# Side-chain replacements in a nanobody against a staphylococcal DUF1798 protein

The target was a DUF1798 family protein from Staphylococcaceae, possibly a single domain of it. The site lay across a mostly helical surface and its adjoining loops.

Target sequence: MQQLLMQLLNDVLKMVEKYETVKSTGEDYDFYVEVVPFTNDIDQQLKKLVTYEQQVTQLQYMNKQKFDLLISNIESLSVECHFKRTSRKLFNEKVKAVQYDLSYIQRNEQFL

Starting nanobody (VHH) sequence: EVQLVESGGGLVQPGGSLTLSCAASGFTSSPYYMAWYRQAPGKKRELVAGIYGNGITVYADSVKGRFTISRDNAKNSVYLQMNSLRAEDTAVYYCAAKGRIFDLDEEYLYWGQGTLVTVSS

In silico complex, binder last:
């Protein structure tokens, strides 16, 4: 689980980098060349994280609803980072929430 | 059981309009991604338009400016407004949907049975 959490945290940083590029250039990423391969890779990592649901939801602040929201937020970010229409405020808020949740699970993995 | 049911296909003259509808059932949560694909005889199935739960849309170059995809998350339904139809738009149109990762044991795309659109004089 530790390697998966590190990879996802790195992927979120890649999403931030992609988003800043979109806002800087004003040009959306190509759907087939950029969006589809990136989101497919993220989806595979999220499938792995879902296999740890029972373990992660034993943590005090990670019930099923919060875990599902974490998965949903990462899914959404992986798409949203490619498009200029994505609100900077809403994107940044979602990134912070995801980084907090992934870091929380990472810090507390020893109790699983 | 997941089911996708398309409607709204038919015969229309060039320059005409049609609205396709697709109702999804059997998903625990609203589908994450819904789309319209089309397949003309002897051609590969191709994406026409797609829409994510957050409202982000994608379009094939051949339909940009003429087709509009929209969705109603409460009804798990997706719509395709087709304007300025051309003979090359003739195809069977398929609805497709992808569920949320946390709702499925494995990742896959569900398909409807298709609805025929014929654009002819």
């Amino acid at each position: 689980m530790q390697q998966l959490l590190m990879q996802l945290l790195n992927d979120v940083l890649k999403m931030v980098e992609k988003y800043e590029t979109v806002k800087s250039t004003g040009e959306d990423y190509d759907f087939y060349v950029e969006v589809v391969p990136f989101t497919n890779d993220i989806d595979q990592q999220l499938k792995k994280l879902v296999t740890y649901e029972q373990q992660v939801t034993q943590l005090q602040y990670m019930n099923k609803q919060k875990f599902d929201l974490l998965i949903s937020n990462i899914e959404s970010l992986s798409v949203e980072c490619h498009f200029k229409r994505t609100s900077r405020k809403l994107f940044n808020e979602k990134v912070k929430a995801v980084q907090y949740d992934l870091s929380y699970i990472q810090r507390n993995e020893q109790f699983l | 059981e997941v089911q996708l049911v398309e409607s709204g296909g038919g015969l229309v003259q060039p320059g005409g309009s049609l609205t396709l509808s697709c109702a999804a059932s059997g998903f625990t949560s609203s589908p994450y991604y819904m789309a319209w694909y089309r397949q003309a005889p002897g051609k590969k199935r191709e994406l026409v338009a797609g829409i994510y739960g957050n409202g982000i849309t994608v379009y094939a170059d051949s339909v940009k400016g003429r087709f509009t995809i929209s969705r109603d998350n409460a009804k798990n339904s997706v719509y395709l407004q087709m304007n300025s139809l051309r003979a090359e738009d003739t195809a069977v149109y398929y609805c497709a949907a992808k569920g949320r990762i946390f709702d499925l044991d494995e990742e896959y795309l569900y398909w409807g049975q298709g609805t025929l659109v014929t654009v002819s004089s």

All structures and outcomes here were computed, and none was checked by experiment. Numbering is sequential along each chain and follows no antibody scheme. Each variant was made from, and compared with, the best design so far, called the template. Replacements were always in the binder.

## Variant 1: tyrosine 52 to phenylalanine

Predicted affinity with tyrosine 52 to phenylalanine was compromised, and the starting design remained the template. Tyr52, in CDR2, had rested against target Phe31 and Val79, whereas the variant could not be placed reliably. Only a hydroxyl was removed, which suggests that it mattered, although no hydrogen bond to the target explained why.

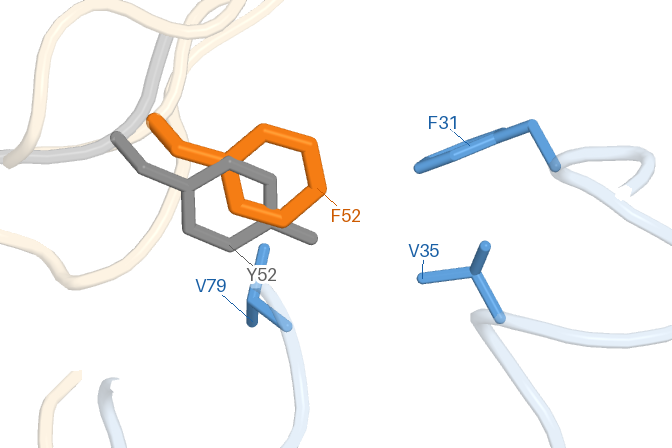
Tyrosine 52 to phenylalanine near target Phe31, Val35 and Val79, with the old side chain gray, the new one orange and target residues blue. The close-ups each come from a single predicted structure, whose polar contacts are dashed; the description keeps to bonds found in a majority of the models.

## Variant 2: tyrosine 32 to phenylalanine

The binder carrying tyrosine 32 to phenylalanine outperformed the template in predicted binding and took its place. In CDR1, the tyrosine had touched target Glu75 and Val79 and hydrogen-bonded to the Glu75 backbone. Phenylalanine gave up that bond, kept both packing contacts and added target Ser76. Ring packing apparently counted for more here than the hydroxyl.

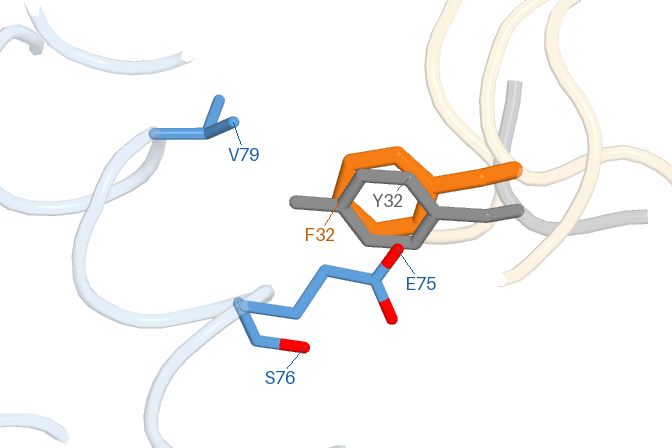
Tyrosine 32 to phenylalanine beside target Glu75, Ser76 and Val79.

## Variant 3: lysine 98 to arginine, arginine 100 to aspartate, phenylalanine 102 to tryptophan

In silico, these three CDR3 replacements lowered affinity sharply and were dropped. Lys98 had formed a salt bridge with target Asp43, Arg100 had bonded to target Ser72 and Glu75, and Phe102 had covered target Asp68 and Ile71. No dependable binding geometry remained. Aspartate near Glu75 could have turned attraction into repulsion, but its effect was not isolated.

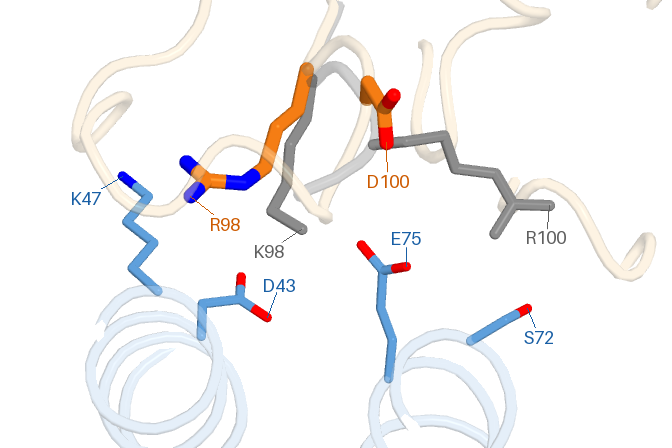
Lysine 98 to arginine and arginine 100 to aspartate, overlaid on the earlier pose with target Asp43, Lys47, Ser72 and Glu75.

## Variant 4: asparagine 54 to aspartate

Think of asparagine 54 to aspartate as a predicted upgrade to binding, and one that was carried forward. This CDR2 residue traded a hydrogen bond to target Glu80 for a like charge beside it, so local chemistry did not explain the gain. New CDR3 contacts may have contributed: binder Phe102, Leu104 and Glu107 reached target Ser72, Val50 and Lys47, respectively.

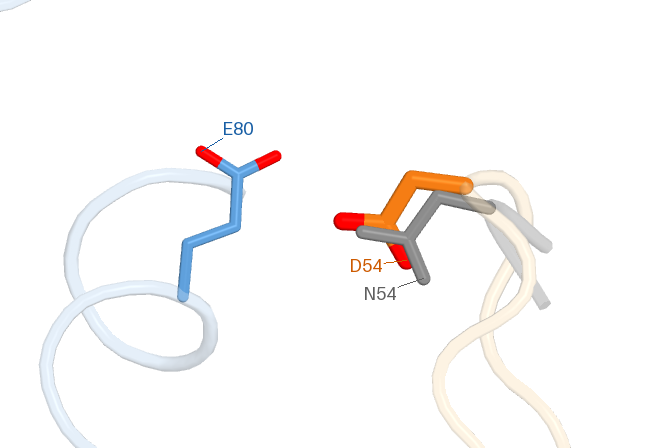
Asparagine 54 to aspartate next to target Glu80.

## Variant 5: aspartate 105 to threonine

Modelled affinity with aspartate 105 to threonine was severely compromised, so the template stood. Asp105, in CDR3, had no steady partner, and threonine only grazed target Lys47. However, binder Phe102, Leu104 and Glu107 lost their packing against target Ile71, Val50 and Lys47, suggesting an indirect effect on the shape of this version of the loop.

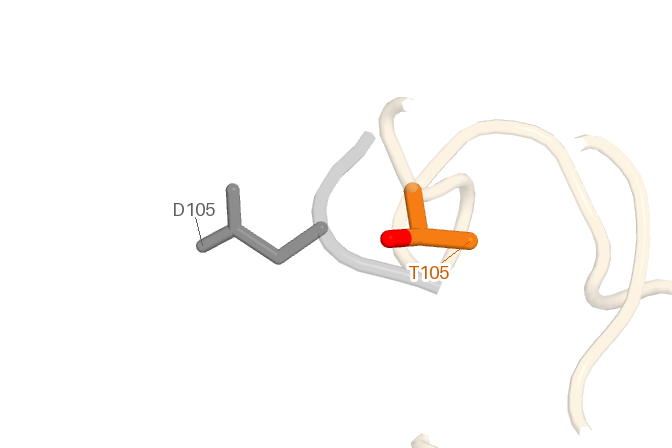
Aspartate 105 to threonine, with the old binder overlaid on the new pose and no target residue close enough to draw.

## Variant 6: phenylalanine 102 to isoleucine

With phenylalanine 102 to isoleucine, the binder roughly matched the template in predicted binding and was not adopted. Isoleucine retained target Asp68 and Ile71 but not Ser72, so the aromatic ring seemed dispensable. Elsewhere, framework Leu47 gained a backbone hydrogen bond to target Tyr32, while binder Arg100 lost its salt bridge to target Glu75.

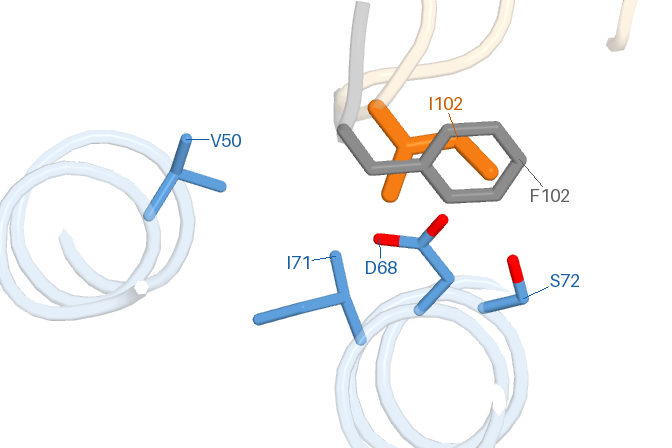
Phenylalanine 102 to isoleucine among target Val50, Asp68, Ile71 and Ser72.

## Variant 7: phenylalanine 102 to tryptophan

In the calculations, phenylalanine 102 to tryptophan lowered affinity and was set aside. Tryptophan also held target Asp68 and Ile71 without Ser72, but binder Leu104 left target Val50, and binder Glu107 lost its packing and salt bridge with target Lys47. The larger ring may have displaced the neighbouring stretch of CDR3.

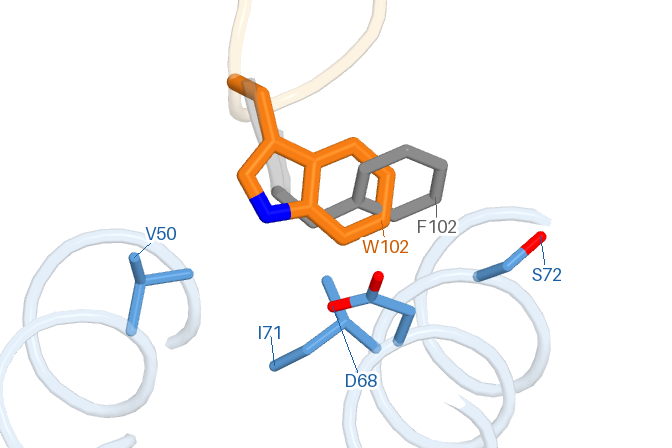
Phenylalanine 102 to tryptophan among target Val50, Asp68, Ile71 and Ser72.

## Variant 8: phenylalanine 32 to lysine, isoleucine 56 to alanine

This pair amounted to a large predicted downgrade and was not kept. Lys32 lost target Ser76 but formed salt bridges with target Asp43 and Glu75. In CDR2, Ile56 had lain against target Glu80, Phe83 and Arg85, whereas alanine scarcely reached Arg85.

The binder shifted, bringing its Tyr33 against target Phe31, Val36 and Thr39 while losing contacts with target Tyr32, Ser72 and Asp68. Whichever replacement was responsible, the new salt bridges apparently could not offset the losses.

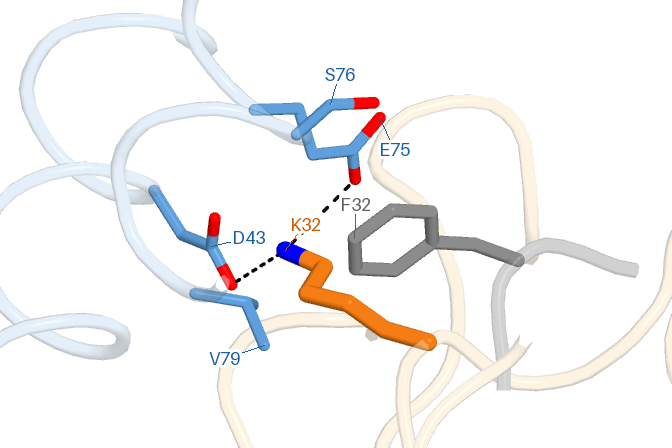
Phenylalanine 32 to lysine with target Asp43, Glu75, Ser76 and Val79.

## Variant 9: tyrosine 52 to phenylalanine, with Phe32 and Asp54 present

Expected affinity with tyrosine 52 to phenylalanine was badly compromised on this template, and tyrosine stayed. Its packing against target Phe31 and Val79 again gave way to an uncertain placement of the binder. Seeing this in two backgrounds strengthened the inference that the hydroxyl mattered.

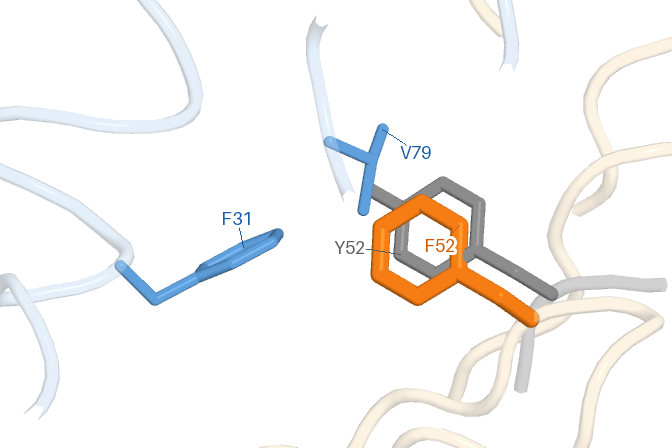
Tyrosine 52 to phenylalanine beside target Phe31 and Val79.

## Variant 10: leucine 104 to tryptophan

The binder carrying leucine 104 to tryptophan fell far short of the template in modelled binding and was discarded. Leucine had spanned target Lys47 and Val50, while tryptophan reached only Lys47. Binder Glu107 also lost its packing and salt bridge with that lysine. The broad, rigid ring probably fitted this part of the surface poorly.

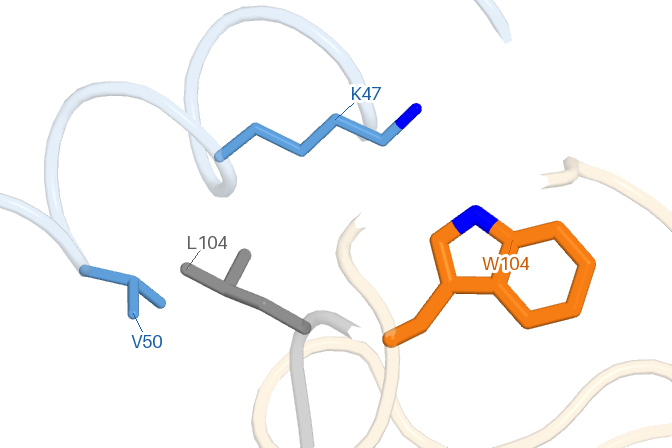
Leucine 104 to tryptophan near target Lys47 and Val50.

## Variant 11: phenylalanine 102 to isoleucine, aspartate 105 to threonine

In silico, this pair raised affinity, giving a new template. Ile102 kept target Asp68 and Ile71 but not Ser72, and Thr105 had no steady partner. Binder Leu47 gained a backbone hydrogen bond to target Tyr32, and binder Tyr108 a hydrogen bond to target Asn40. Target Glu75 switched its salt bridge from binder Arg100 to Lys98, while binder Glu107 let go of target Lys47.

Separately, these replacements had been neutral and strongly unfavorable, so their effects did not simply add. Together they may have let CDR3 settle differently.

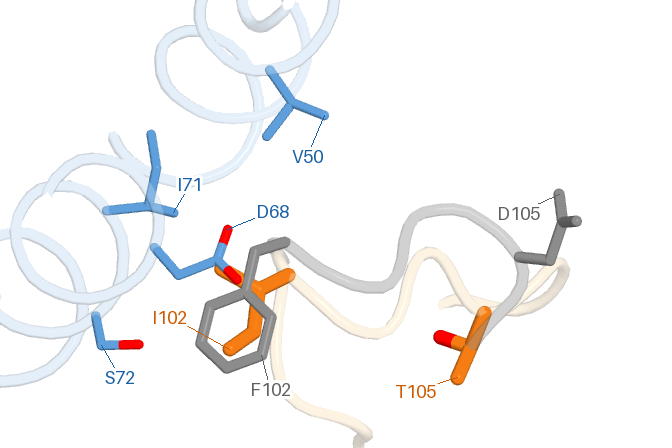
Phenylalanine 102 to isoleucine and aspartate 105 to threonine, with target Val50, Asp68, Ile71 and Ser72.

## Variant 12: tyrosine 33 to phenylalanine, isoleucine 101 to valine, isoleucine 102 to valine

Think of this trio as a computed upgrade to binding, and all three entered the template. Binder Tyr33 had only brushed target Phe31, whereas phenylalanine packed against it. Val101 preserved the contacts with target Asp43, Leu46, Lys47, Ile71 and Glu75, including a backbone hydrogen bond to Glu75. Val102 still met target Asp68 and Ile71.

Binder Tyr52 lost target Phe31, and binder Arg100 lost its bond to target Ser72. Valine seemed large enough at both CDR3 positions, though no single replacement could be credited.

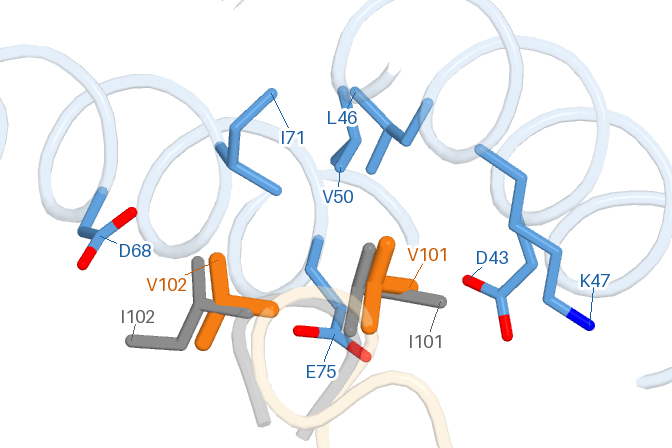
Isoleucines 101 and 102 to valine, with target Asp43, Leu46, Lys47, Asp68, Ile71 and Glu75.

## Variant 13: lysine 98 to arginine

Predicted affinity with lysine 98 to arginine was compromised, so lysine was retained. Both side chains formed salt bridges with target Asp43 and Glu75, leaving the difference unexplained by contacts. Lysine's compact charged tip may have suited the space better than arginine's wide, flat one.

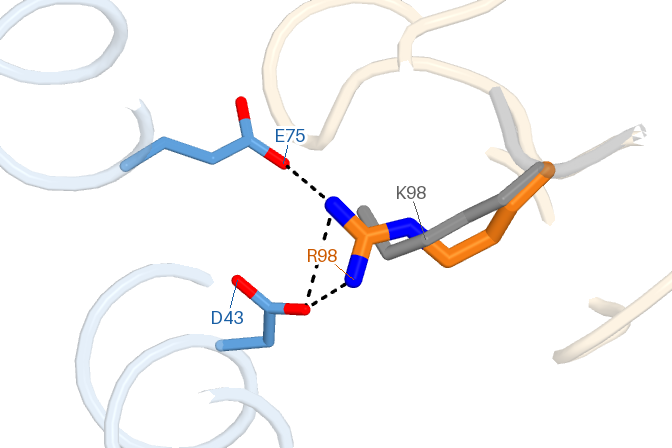
Lysine 98 to arginine with target Asp43 and Glu75.

## Variant 14: tyrosine 52 to aspartate, tyrosine 108 to leucine

With these two replacements, the binder greatly underperformed the template in predicted binding and was rejected. Tyr52 had touched target Val79, and Tyr108 had both packed against and hydrogen-bonded to target Asn40. The variant had no trustworthy pose. Aspartate is a poor partner for valine, and leucine's side chain cannot form hydrogen bonds, so either could have contributed.

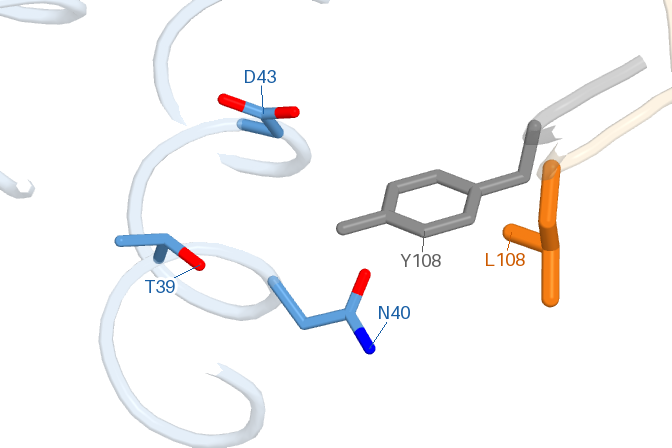
Tyrosine 108 to leucine, overlaid on the earlier pose with target Thr39, Asn40 and Asp43.

## Variant 15: phenylalanine 33 to valine, tyrosine 52 to valine, valine 101 to asparagine

By calculation, this combination lowered affinity steeply, and the template was unchanged. The rings that had met target Phe31 and Val79 were gone, and a polar amide replaced the valine beside target Leu46 and Ile71. No convincing complex emerged. Lost hydrophobic packing was a plausible cause, but could not be traced to one position.

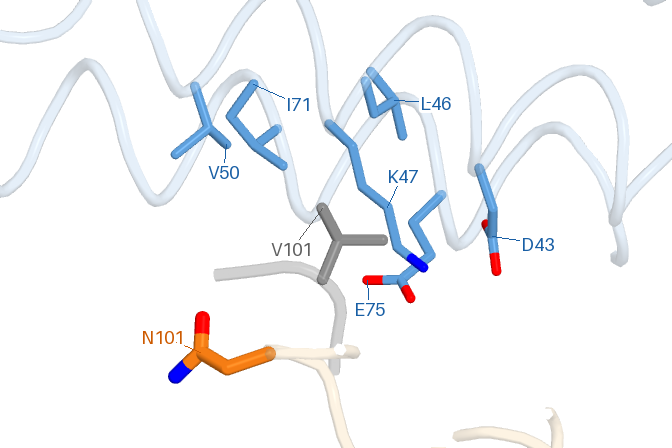
Valine 101 to asparagine, overlaid on the earlier pose with target Asp43, Leu46, Lys47, Ile71 and Glu75.

## Variant 16: isoleucine 56 to leucine, valine 58 to isoleucine

These CDR2 replacements were a modelled downgrade to binding, and neither was kept. Leu56 held target Phe83 and Arg85 but lost Glu80, while Ile58 touched target Phe31 and Phe83 as valine had. Binder Tyr108 also lost its hydrogen bond to target Asn40. Both positions stayed hydrophobic, so side-chain shape probably mattered.

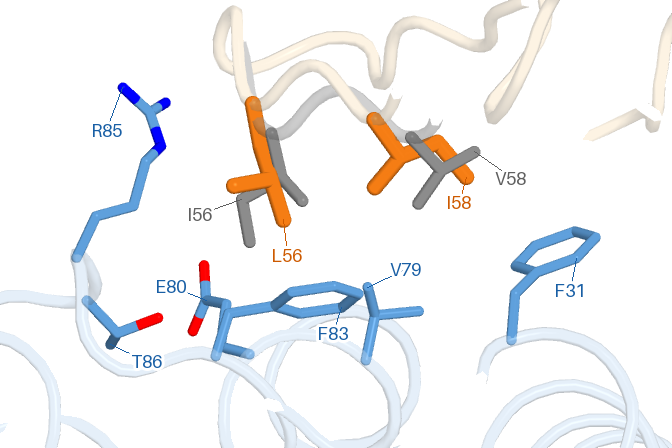
Isoleucine 56 to leucine and valine 58 to isoleucine near target Phe31, Glu80, Phe83 and Arg85.

## Variant 17: lysine 98 to arginine, valine 101 to phenylalanine, valine 102 to glycine

Computed affinity for this set was heavily compromised, and the template stood. Arg98 kept target Asp43 and bonded to Asn40 but lost Glu75. Phe101 lost target Asp43 and the backbone bond to Glu75, and Gly102 made no lasting contact.

Contacts gained elsewhere, including a salt bridge from binder Arg100 to target Glu75, came with losses such as binder Leu104 against target Val50. Moving bulk from position 102 to 101 may have unseated the loop, although arginine alone had already been unfavorable.

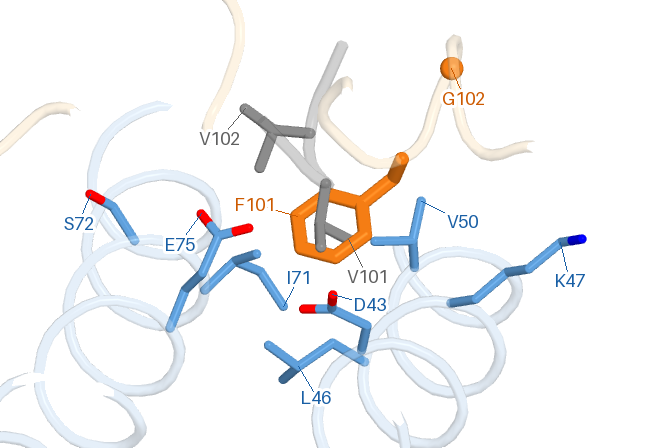
Valine 101 to phenylalanine and valine 102 to glycine, with target Asp43, Leu46, Lys47, Ile71 and Glu75.

## Variant 18: phenylalanine 32 to asparagine, lysine 98 to arginine

The binder carrying this pair trailed the template by a wide margin in predicted binding and was dropped. Phe32 had covered target Glu75, Ser76 and Val79, and Lys98 had bridged target Asp43 and Glu75. The variant's position on the target was unresolved. Removing the ring probably compounded the cost of arginine.

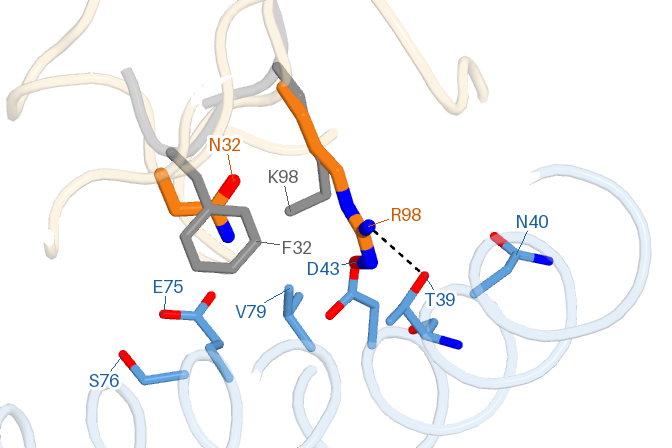
Phenylalanine 32 to asparagine and lysine 98 to arginine, with target Asn40, Asp43, Glu75, Ser76 and Val79.

## The best design and what this target favors

Variant 12 was the best overall, with a confidently modelled interface and far better predicted binding than the start. It had acquired Phe32, Phe33, Asp54, Val101, Val102 and Thr105.

Its sequence: EVQLVESGGGLVQPGGSLTLSCAASGFTSSPFFMAWYRQAPGKKRELVAGIYGDGITVYADSVKGRFTISRDNAKNSVYLQMNSLRAEDTAVYYCAAKGRVVDLTEEYLYWGQGTLVTVSS

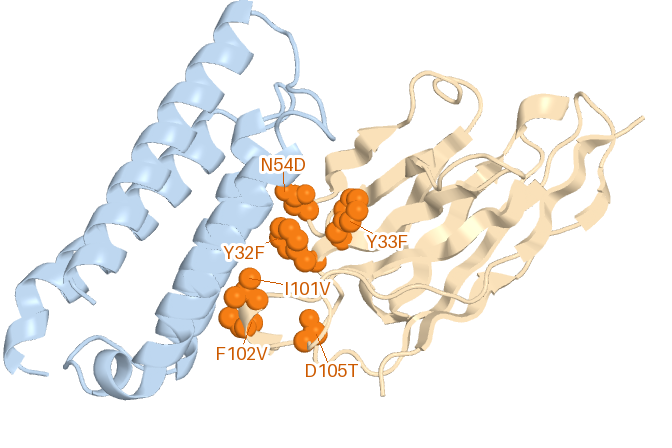
The whole final complex, with the target pale blue, the binder pale orange and side chains that differ from the start as orange spheres.

On the target's helices, the predictions favored compact, branched hydrophobic residues from CDR3: Val101 against target Leu46, Ile71 and their charged neighbours, Val102 against target Asp68 and Ile71, and Leu104 against target Val50. Polar anchoring came from binder Lys98, bridging target Asp43 and Glu75, and binder Tyr108, bonded to target Asn40.

Around target Val79 and Phe31, they favored aromatic binder residues: phenylalanine at 32, tyrosine at 52 and, as part of a combination, phenylalanine at 33. Binder Leu47, Ile56 and Val58 supplied aliphatic packing against the target's loops. Binder Asp54 was favored for unclear reasons, and Thr105 only once position 102 was smaller.

The predictions argued against tryptophan at binder positions 102 or 104, arginine at 98, and removing the hydroxyl at 52. Combinations that put polar side chains at 32 or 101, placed aspartate at 100, or cut 56 to alanine or 102 to glycine also fared poorly. Overall, they favored close fit over added bulk or extra salt bridges.